Q: The target is ribonuclease VapC22 from Pirellulimonas nuda.

Target sequence: MTVLRDSHTVFWAMLDDARLSTAARVIINDRDNRCLVSPVSHWEMALKISVNKYEINDDFEAMWEEALSRFDVLPIEPRHTGRLIALPFHHKDPFDRMLVAQALAEGIPLVSADRQLDAYAVERLW

Starting binder: DEEEIKEKAMELFDELFDKEVKKFYEKLKKIKDEELRKEKIKWLSHLKYFMKEYFEYLLDNDDDDFDFDSPDEIENLVDVMSDLIAEFLGLN

The predicted pose of the binder on its target:
């Protein structure tokens, strides 16, 4: 199956983090599955670094470059951003809303631990 | 006066960010391929909406380390947003 990862899922999978659920781990590690990464996750990190002023080492760019080299990328397209404008506003992180918009436009599930995304019509896997 | 600070922050953000978006529109209007030009202008209008939604989200969620009373921090955020938009549109 083809799925889209949310930002946390990207980094937890790269770090083999215990917060990655058993079901998500099975989905991501199945060679027959195509697990996509969005540039939205890169934007989220860049913007959150700029507002939080964290001392984040240079590993962010290297980590993102590694994710792009290891995973298939789902580019952002006007039909994705157009669907974002039409989404109901459930007082959620706009990066999550953009990922939902992409997943809905592509007709694919979103791998995410965030139960608040169940308010949308997206299929969430965790 | 937290509400006054947030109102001034929104005004400054709108001023700075709308200037950047206008610069992008002027560049995109010069694209000769009509179909590509219309597509990129549509992308820009949606990216503008997204970035404003994010700034409003920051104002509403009281995220801890961003100083809305600092024009320099708002300018830096707008600069990062502008760089991301330029990269996405291929205008850098």
């Amino acid at each position: 199956m083809t799925v889209l990862r949310d930002s946390h899922t990207v980094f937890w999978a790269m770090l083999d983090d215990a917060r990655l659920s058993t079901a998500a781990r099975v989905i991501i590690n199945d060679r027959d599955n195509r697990c996509l990464v969005s540039p939205v996750s890169h934007w989220e990190m860049a913007l959150k670094i700029s507002v939080n002023k964290y001392e984040i080492n240079d590993d962010f760019e290297a980590m993102w470059e590694e994710a792009l080299s290891r995973f298939d990328v789902l580019p952002i397209e006007p039909r994705h951003t157009g669907r974002l404008i039409a989404l109901p506003f459930h007082h959620k992180d706009p990066f999550d809303r953009m990922l939902v918009a992409q997943a809905l436009a592509e007709g694919i599930p979103l791998v995410s631990a965030d139960r608040q995304l169940d308010a949308y019509a997206v299929e969430r896997l965790w | 006066d937290e509400e006054e600070i947030k109102e001034k922050a929104m005004e400054l953000f709108d001023e700075l960010f709308d200037k950047e978006v206008k610069k992008f529109y002027e560049k995109l209007k010069k694209i000769k391929d009509e179909e590509l030009r219309k597509e990129k202008i549509k992308w820009l209008s949606h990216l503008k909406y997204f970035m404003k939604e994010y700034f409003e989200y920051l104002l509403d969620n009281d995220d801890d380390d961003f100083d809305f009373d600092s024009p320099d921090e708002i300018e830096n955020l707008v600069d990062v947003m502008s760089d991301l938009i330029a990269e996405f549109l291929g205008l850098n």

A: All the structures and effects on binding discussed here are computed predictions, not laboratory measurements.

Q: The first round changes binder Asp64, a loop residue with no lasting target contact, to Tyr. What happens?

A: The design ranks about the same, so the starting binder remains the incumbent, the design to beat. Tyr64 reaches target Lys48 and Val51, but the added contact brings no predicted benefit.

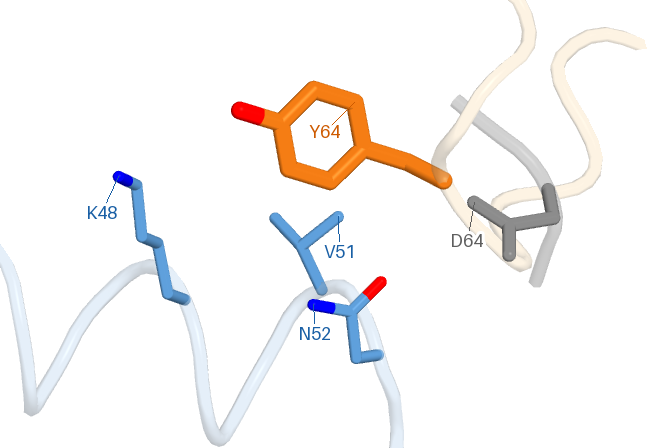
Binder Asp64 to Tyr, with the old side chain gray, the new one orange, and target Lys48, Val51 and Asn52 blue. The close-ups each come from a single predicted structure, whose polar contacts are dashed; the description keeps to bonds found in a majority of the models.

Q: Binder Phe88, in helix 3, rests against target Trp43 and Ile76. What about Phe88 to His?

A: Predicted affinity increases, and this becomes the incumbent. His88 keeps both partners and hydrogen-bonds to the backbone of target Ile76, while binder Phe50 gains contact with target Met98. Histidine probably suits this spot because its ring offers both packing and a polar nitrogen.

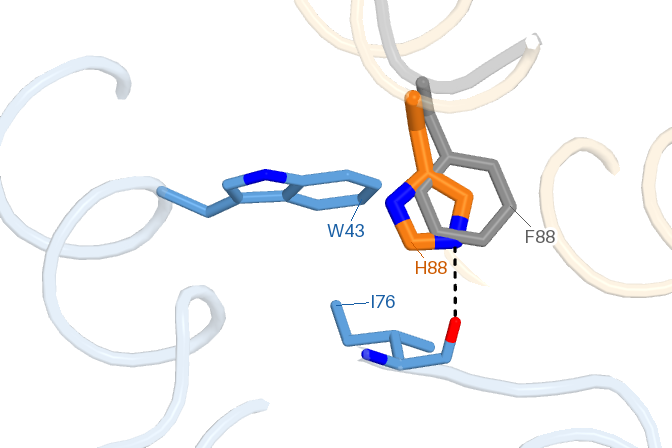
Binder Phe88 to His, beside target Trp43 and Ile76.

Q: Next come binder Phe50 to Leu and Leu77 to Arg together. Phe50, in helix 2, sits among target Trp43, Leu84, Pro94, Phe95 and Met98; Leu77, in helix 3, touches target Val51.

A: The pair ranks far lower and is dropped. The binder cannot be placed reliably, so its new contacts are unknown. Underfilling a hydrophobic pocket or putting a charge beside a valine could each be responsible.

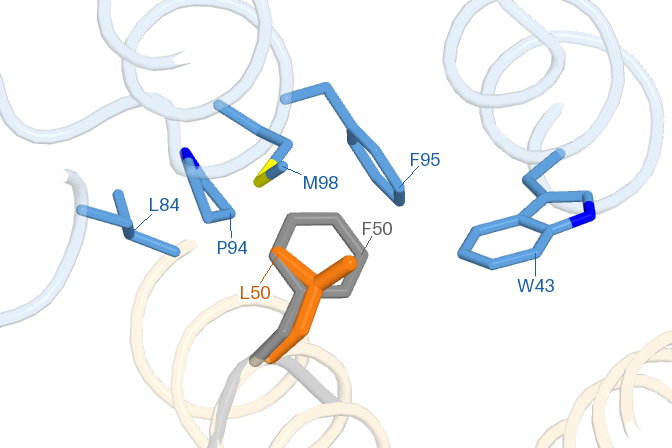
Binder Phe50 to Leu, with target Trp43, Leu84, Pro94, Phe95 and Met98.

Q: The binder's own Trp43, in helix 2, lies against target Glu77 and Pro78. How does Trp43 to Thr fare?

A: It ranks higher and is carried forward. Thr43 only grazes target Pro78, so added contact cannot explain the gain. Perhaps the bulky indole fits this edge of the site poorly.

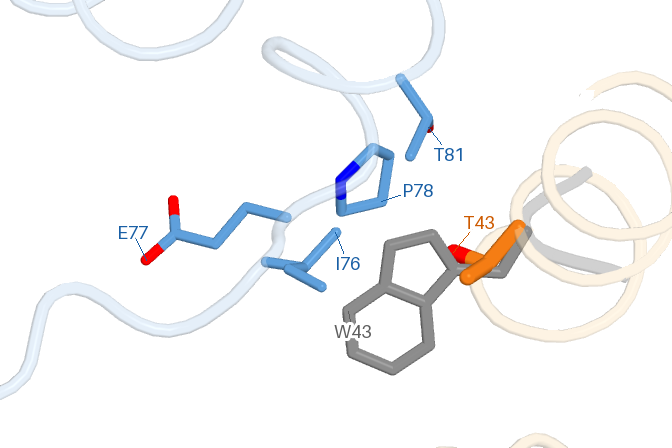
Binder Trp43 to Thr, near target Ile76, Glu77, Pro78 and Thr81.

Q: Binder Glu53, in helix 2, forms a salt bridge with target Arg97 and touches target Phe89 and Pro94. What does Glu53 to Asp do?

A: It is predicted to be harmless, and the incumbent stays. The shorter Asp53 keeps the salt bridge but gives up the packing, which apparently matters little.

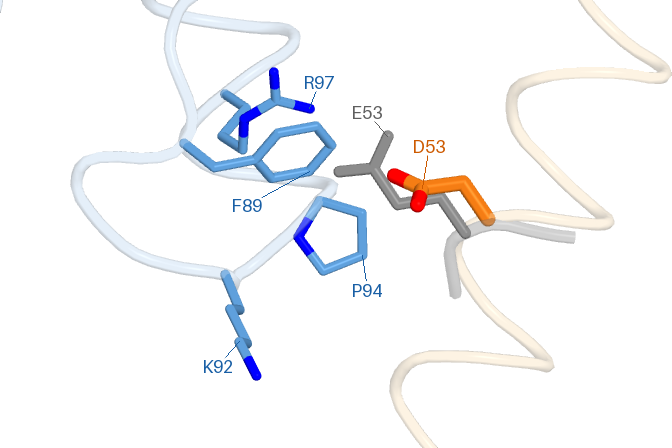
Binder Glu53 to Asp, with target Phe89, Lys92, Pro94 and Arg97.

Q: And binder Glu53 to Lys, reversing the charge that faces target Arg97?

A: The rank again hardly moves, and Glu53 is retained. Lys53 has no persistent target partner, suggesting that even the salt bridge is dispensable. Such pairs often contribute little when water can solvate the charges instead.

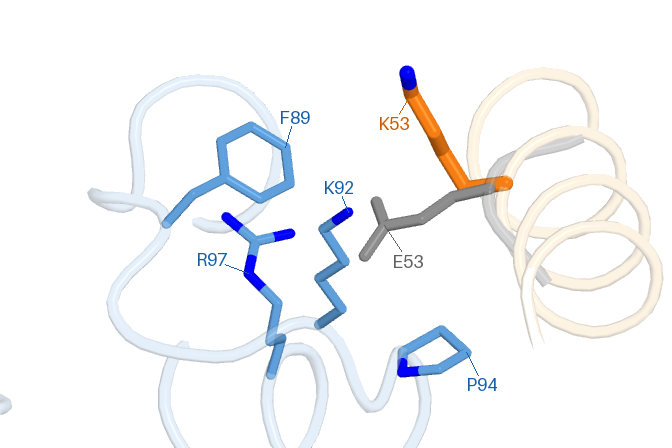
Binder Glu53 to Lys, with target Phe89, Lys92, Pro94 and Arg97.

Q: Binder Tyr54, also in helix 2, meets target Leu47, Pro94 and Phe95. What follows from Tyr54 to Glu?

A: Predicted affinity is about unchanged, so the incumbent stands. Glu54 keeps only target Phe95; binder Met51 loses target Leu47, and binder Leu77 loses target Val51. A new hydrogen bond from binder Asn76 to target Ser50 may partly compensate.

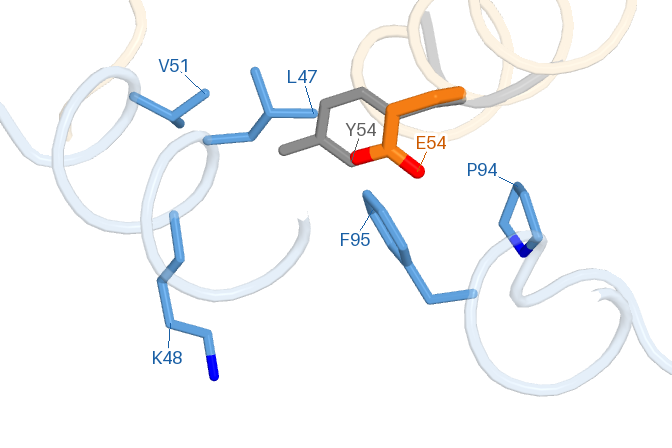
Binder Tyr54 to Glu, amid target Leu47, Lys48, Val51, Pro94 and Phe95.

Q: This round pairs binder Phe66 to Trp with Leu84 to Phe. Phe66, in the loop, touches target Val51, and Leu84, in helix 3, touches target Trp43 and Leu47.

A: Together they are predicted to destabilize the complex, and neither is kept. Trp66 holds target Val51 and adds Lys53. Phe84 keeps target Trp43 but trades Leu47 for His42 and Ala46, and binder Met51 also loses target Leu47. The larger rings may disturb packing around that leucine, though neither replacement can be blamed alone.

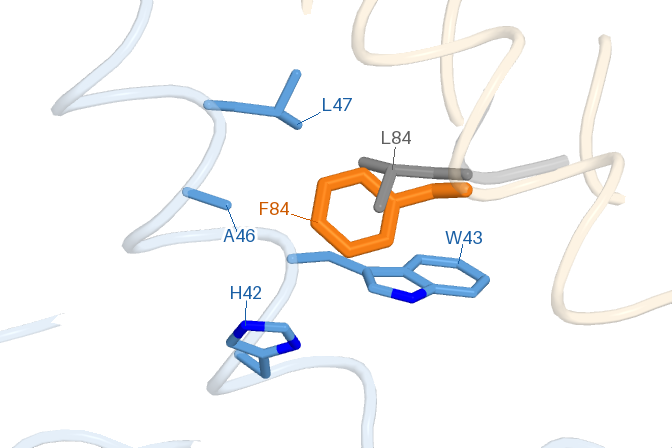
Binder Leu84 to Phe, beside target His42, Trp43, Ala46 and Leu47.

Q: What about binder Leu77 to Tyr, where the leucine leans on target Val51?

A: It ranks lower and is set aside. Tyr77 touches target Leu47 as well as Val51, but binder Leu58 loses its hold on that valine. The ring may crowd its neighbours.

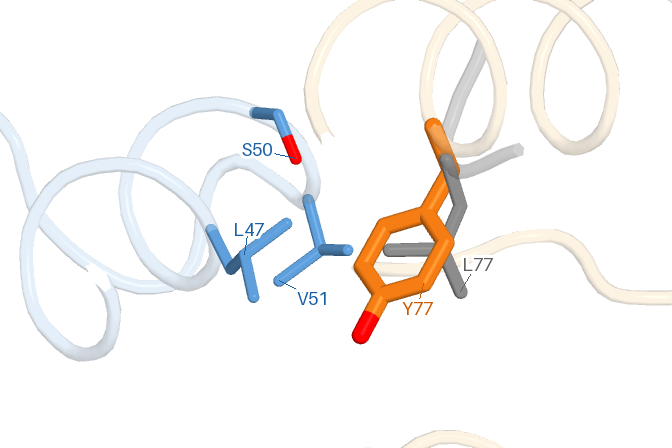
Binder Leu77 to Tyr, near target Leu47, Ser50 and Val51.

Q: Now take binder Phe50 to Gln with Glu53 to Gln. Phe50 fills the pocket around target Trp43 and Phe95, while Glu53 pairs with target Arg97.

A: Predicted affinity decreases, and the incumbent holds. Gln50 hydrogen-bonds to the backbone of target Pro94 and touches Met98, but leaves the rest of the pocket. Gln53 merely brushes target Phe89 and Pro94.

Elsewhere, binder Tyr54 and Asp64 gain target Val51 as binder Leu77 loses it, binder Tyr49 loses target Ile85, and the backbone of binder Asp65 hydrogen-bonds to target Lys53. Since position 53 tolerates Asp and Lys, losing the Phe50 ring is the likelier cause, although this round does not isolate it.

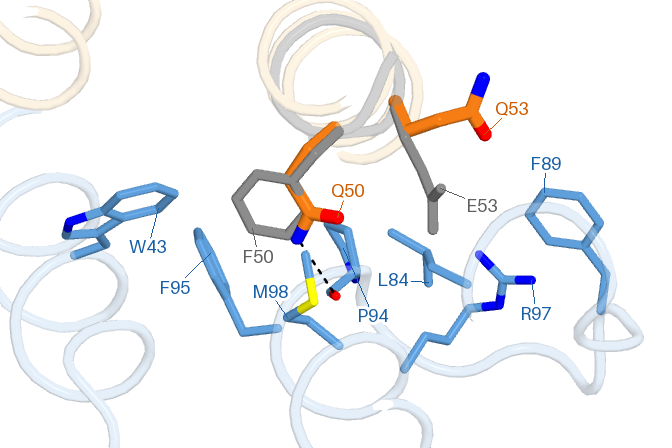
Binder Phe50 to Gln and Glu53 to Gln, with target Trp43, Phe89, Pro94, Phe95, Arg97 and Met98.

Q: Binder Val80, in helix 3, sits against target Ser50. How does Val80 to Leu compare?

A: It is predicted to stabilize the complex and joins the incumbent. Leu80 contacts target Leu47 instead, and the backbone of binder Asp65 hydrogen-bonds to target Lys53. The longer side chain probably benefits from reaching a hydrophobic partner in place of a polar one.

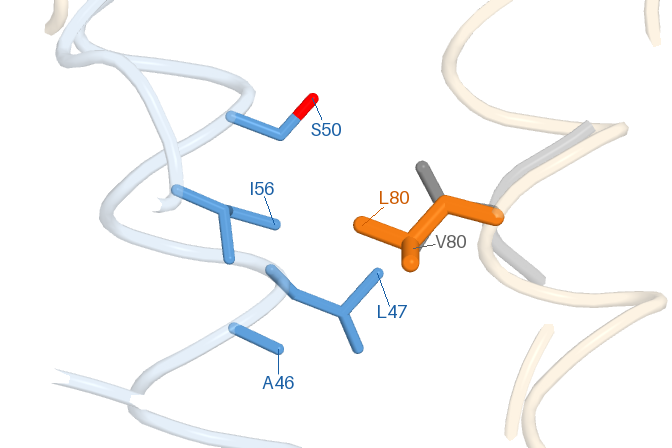
Binder Val80 to Leu, near target Ala46, Leu47, Ser50 and Ile56.

Q: Binder Leu77 still touches target Val51. What happens with Leu77 to Trp?

A: The design ranks far lower, so leucine stays. Trp77 reaches target Leu47 and Val51, but binder Phe50 loses target Trp43 and binder Asp65 no longer rests against target Lys53. As with tyrosine, a large ring here seems to dislodge contacts elsewhere.

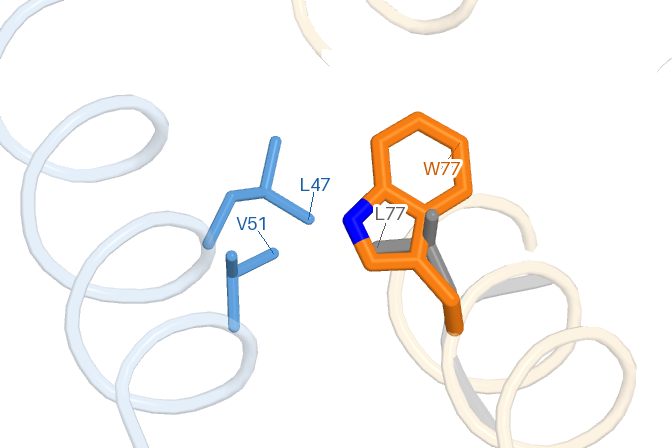
Binder Leu77 to Trp, beside target Leu47 and Val51.

Q: What of binder Glu39 to Ala with Tyr49 to Asp? These helix 2 residues touch target Pro78 and Ile85, respectively.

A: The pair is predicted to be harmless but is not adopted. Ala39 scarcely reaches target Pro78, and Asp49 makes no consistent contact, so both original contacts look peripheral.

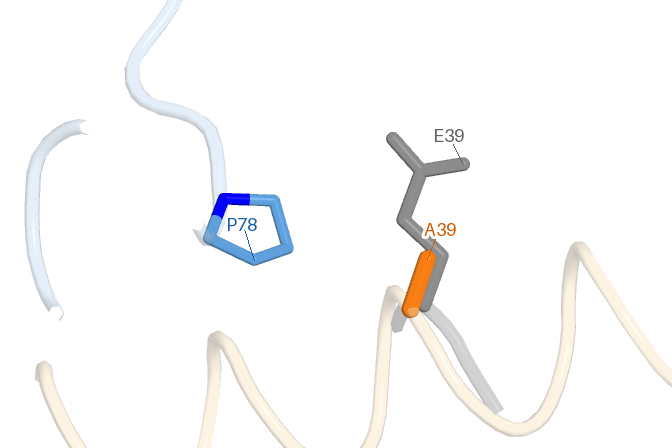
Binder Glu39 to Ala, beside target Pro78.

Q: Next are binder Thr43 to Leu and Asp63 to Glu. Thr43 skims target Ile76, Glu77 and Pro78, while Asp63, in the loop, has no regular target partner.

A: The combination is predicted to be helpful and becomes the incumbent. Leu43 settles against target Ile76 and Glu77, Glu63 remains unengaged, and binder Asp65 loses packing against target Lys53. Leucine may offer a better-fitting nonpolar surface than either threonine or tryptophan, but its effect cannot be separated from that of Glu63.

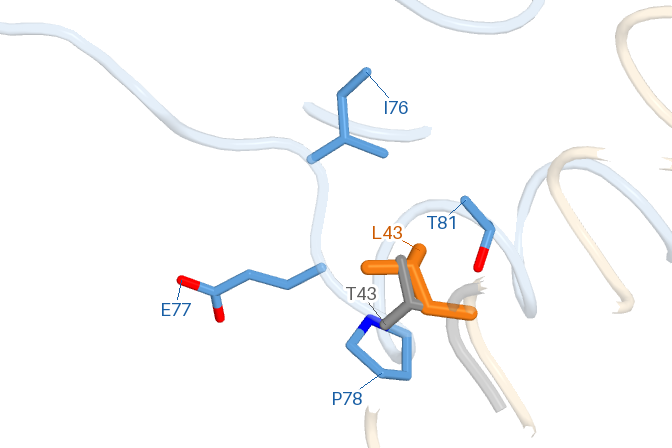
Binder Thr43 to Leu, near target Ile76, Glu77, Pro78 and Thr81.

Q: Binder Tyr54 to Phe removes the hydroxyl from the ring that meets target Leu47, Pro94 and Phe95. What is the result?

A: It ranks about level with the incumbent, which keeps Tyr54. Phe54 retains those partners and adds target Val51, while binder Asp65 and Leu77 pick up packing with target Lys53 and Val51, respectively. The hydroxyl appears unnecessary.

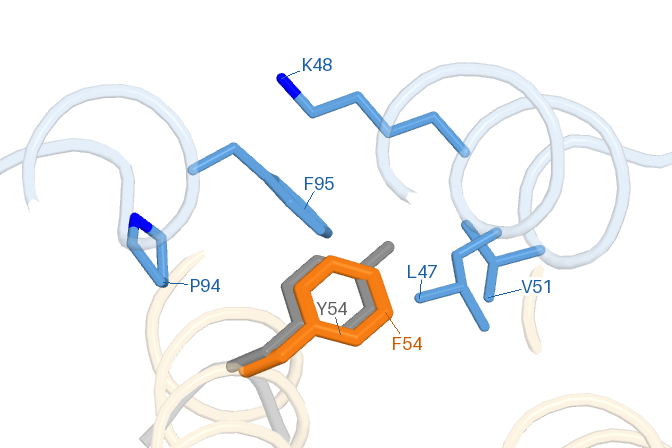
Binder Tyr54 to Phe, amid target Leu47, Lys48, Val51, Pro94 and Phe95.

Q: And binder Glu39 to Arg, where the glutamate lies against target Pro78?

A: Predicted affinity barely changes, and Glu39 stays. Arg39 keeps target Pro78 and forms a salt bridge with target Glu77, perhaps too exposed to water to add much.

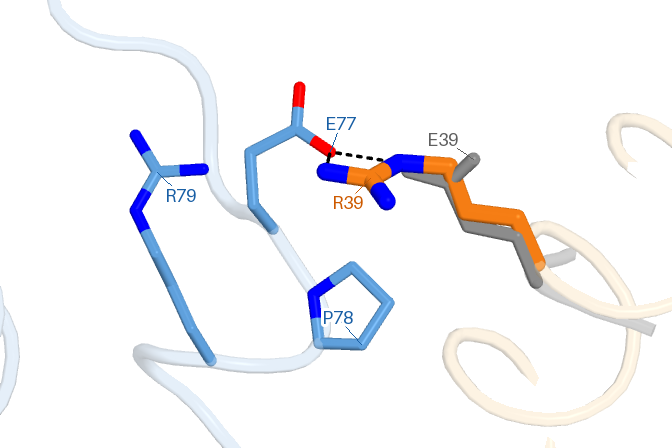
Binder Glu39 to Arg, near target Glu77, Pro78 and Arg79.

Q: How does binder Tyr54 to His fare, given the tyrosine's contacts with target Leu47, Pro94 and Phe95?

A: It is predicted to be harmful and is discarded. His54 keeps target Pro94 and Phe95 but loses Leu47. Glutamate at this position also loses that contact, in an earlier incumbent, without ranking lower, so the contacts do not fully explain the result.

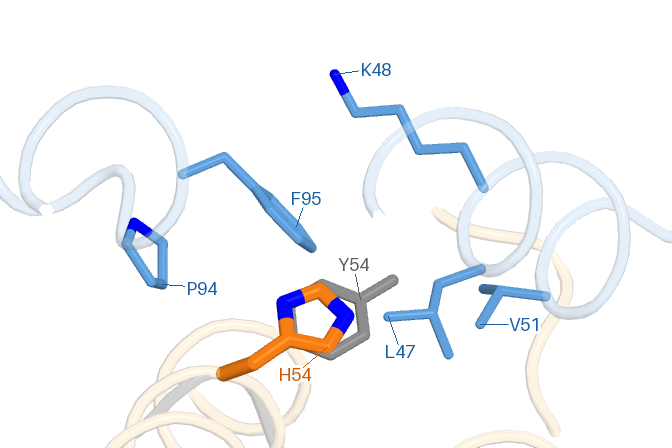
Binder Tyr54 to His, amid target Leu47, Lys48, Val51, Pro94 and Phe95.

Q: Which design is best overall?

A: It is the incumbent carrying Trp43 to Leu (by way of Thr), Asp63 to Glu, Val80 to Leu and Phe88 to His. It ranks far higher than the starting binder, and its interface is predicted with confidence.

Final binder: DEEEIKEKAMELFDELFDKEVKKFYEKLKKIKDEELRKEKIKLLSHLKYFMKEYFEYLLDNDEDDFDFDSPDEIENLVDLMSDLIAEHLGLN

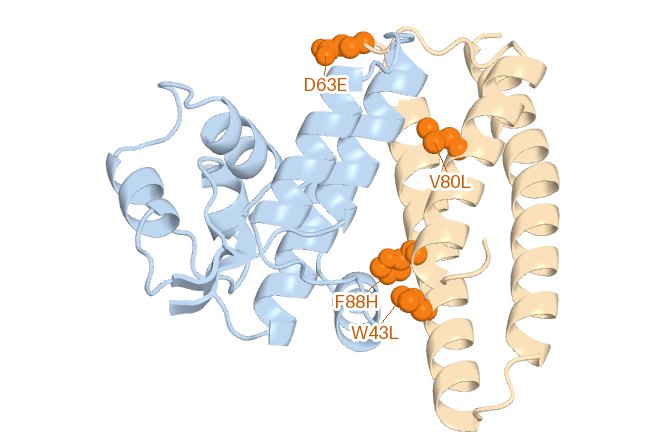
The final complex, with the target pale blue, the binder pale orange, and side chains that differ from the start as orange spheres.

Q: What does this target want from a binder?

A: The predictions favor well-fitted hydrophobic coverage of target Trp43, Leu47, Val51, Pro94 and Phe95. Binder Phe50 appears to be the aromatic anchor, supported by the nonpolar Leu47, Met51, Leu58, Phe66 and Leu84. They also favor leucine at binder position 80, reaching target Leu47, and histidine at 88, hydrogen-bonding to the backbone of target Ile76. Binder position 43 does better with something smaller than tryptophan.

Binder positions 39, 49, 53 and 64 tolerate the replacements tried, and salt bridges at 39 and 53 make little predicted difference. Position 54 accepts Tyr, Phe or Glu, but ranks lower with His. The predictions argue against large rings at binder position 77 and, on the evidence of paired replacements only, against removing the Phe50 ring or enlarging positions 66 and 84 together.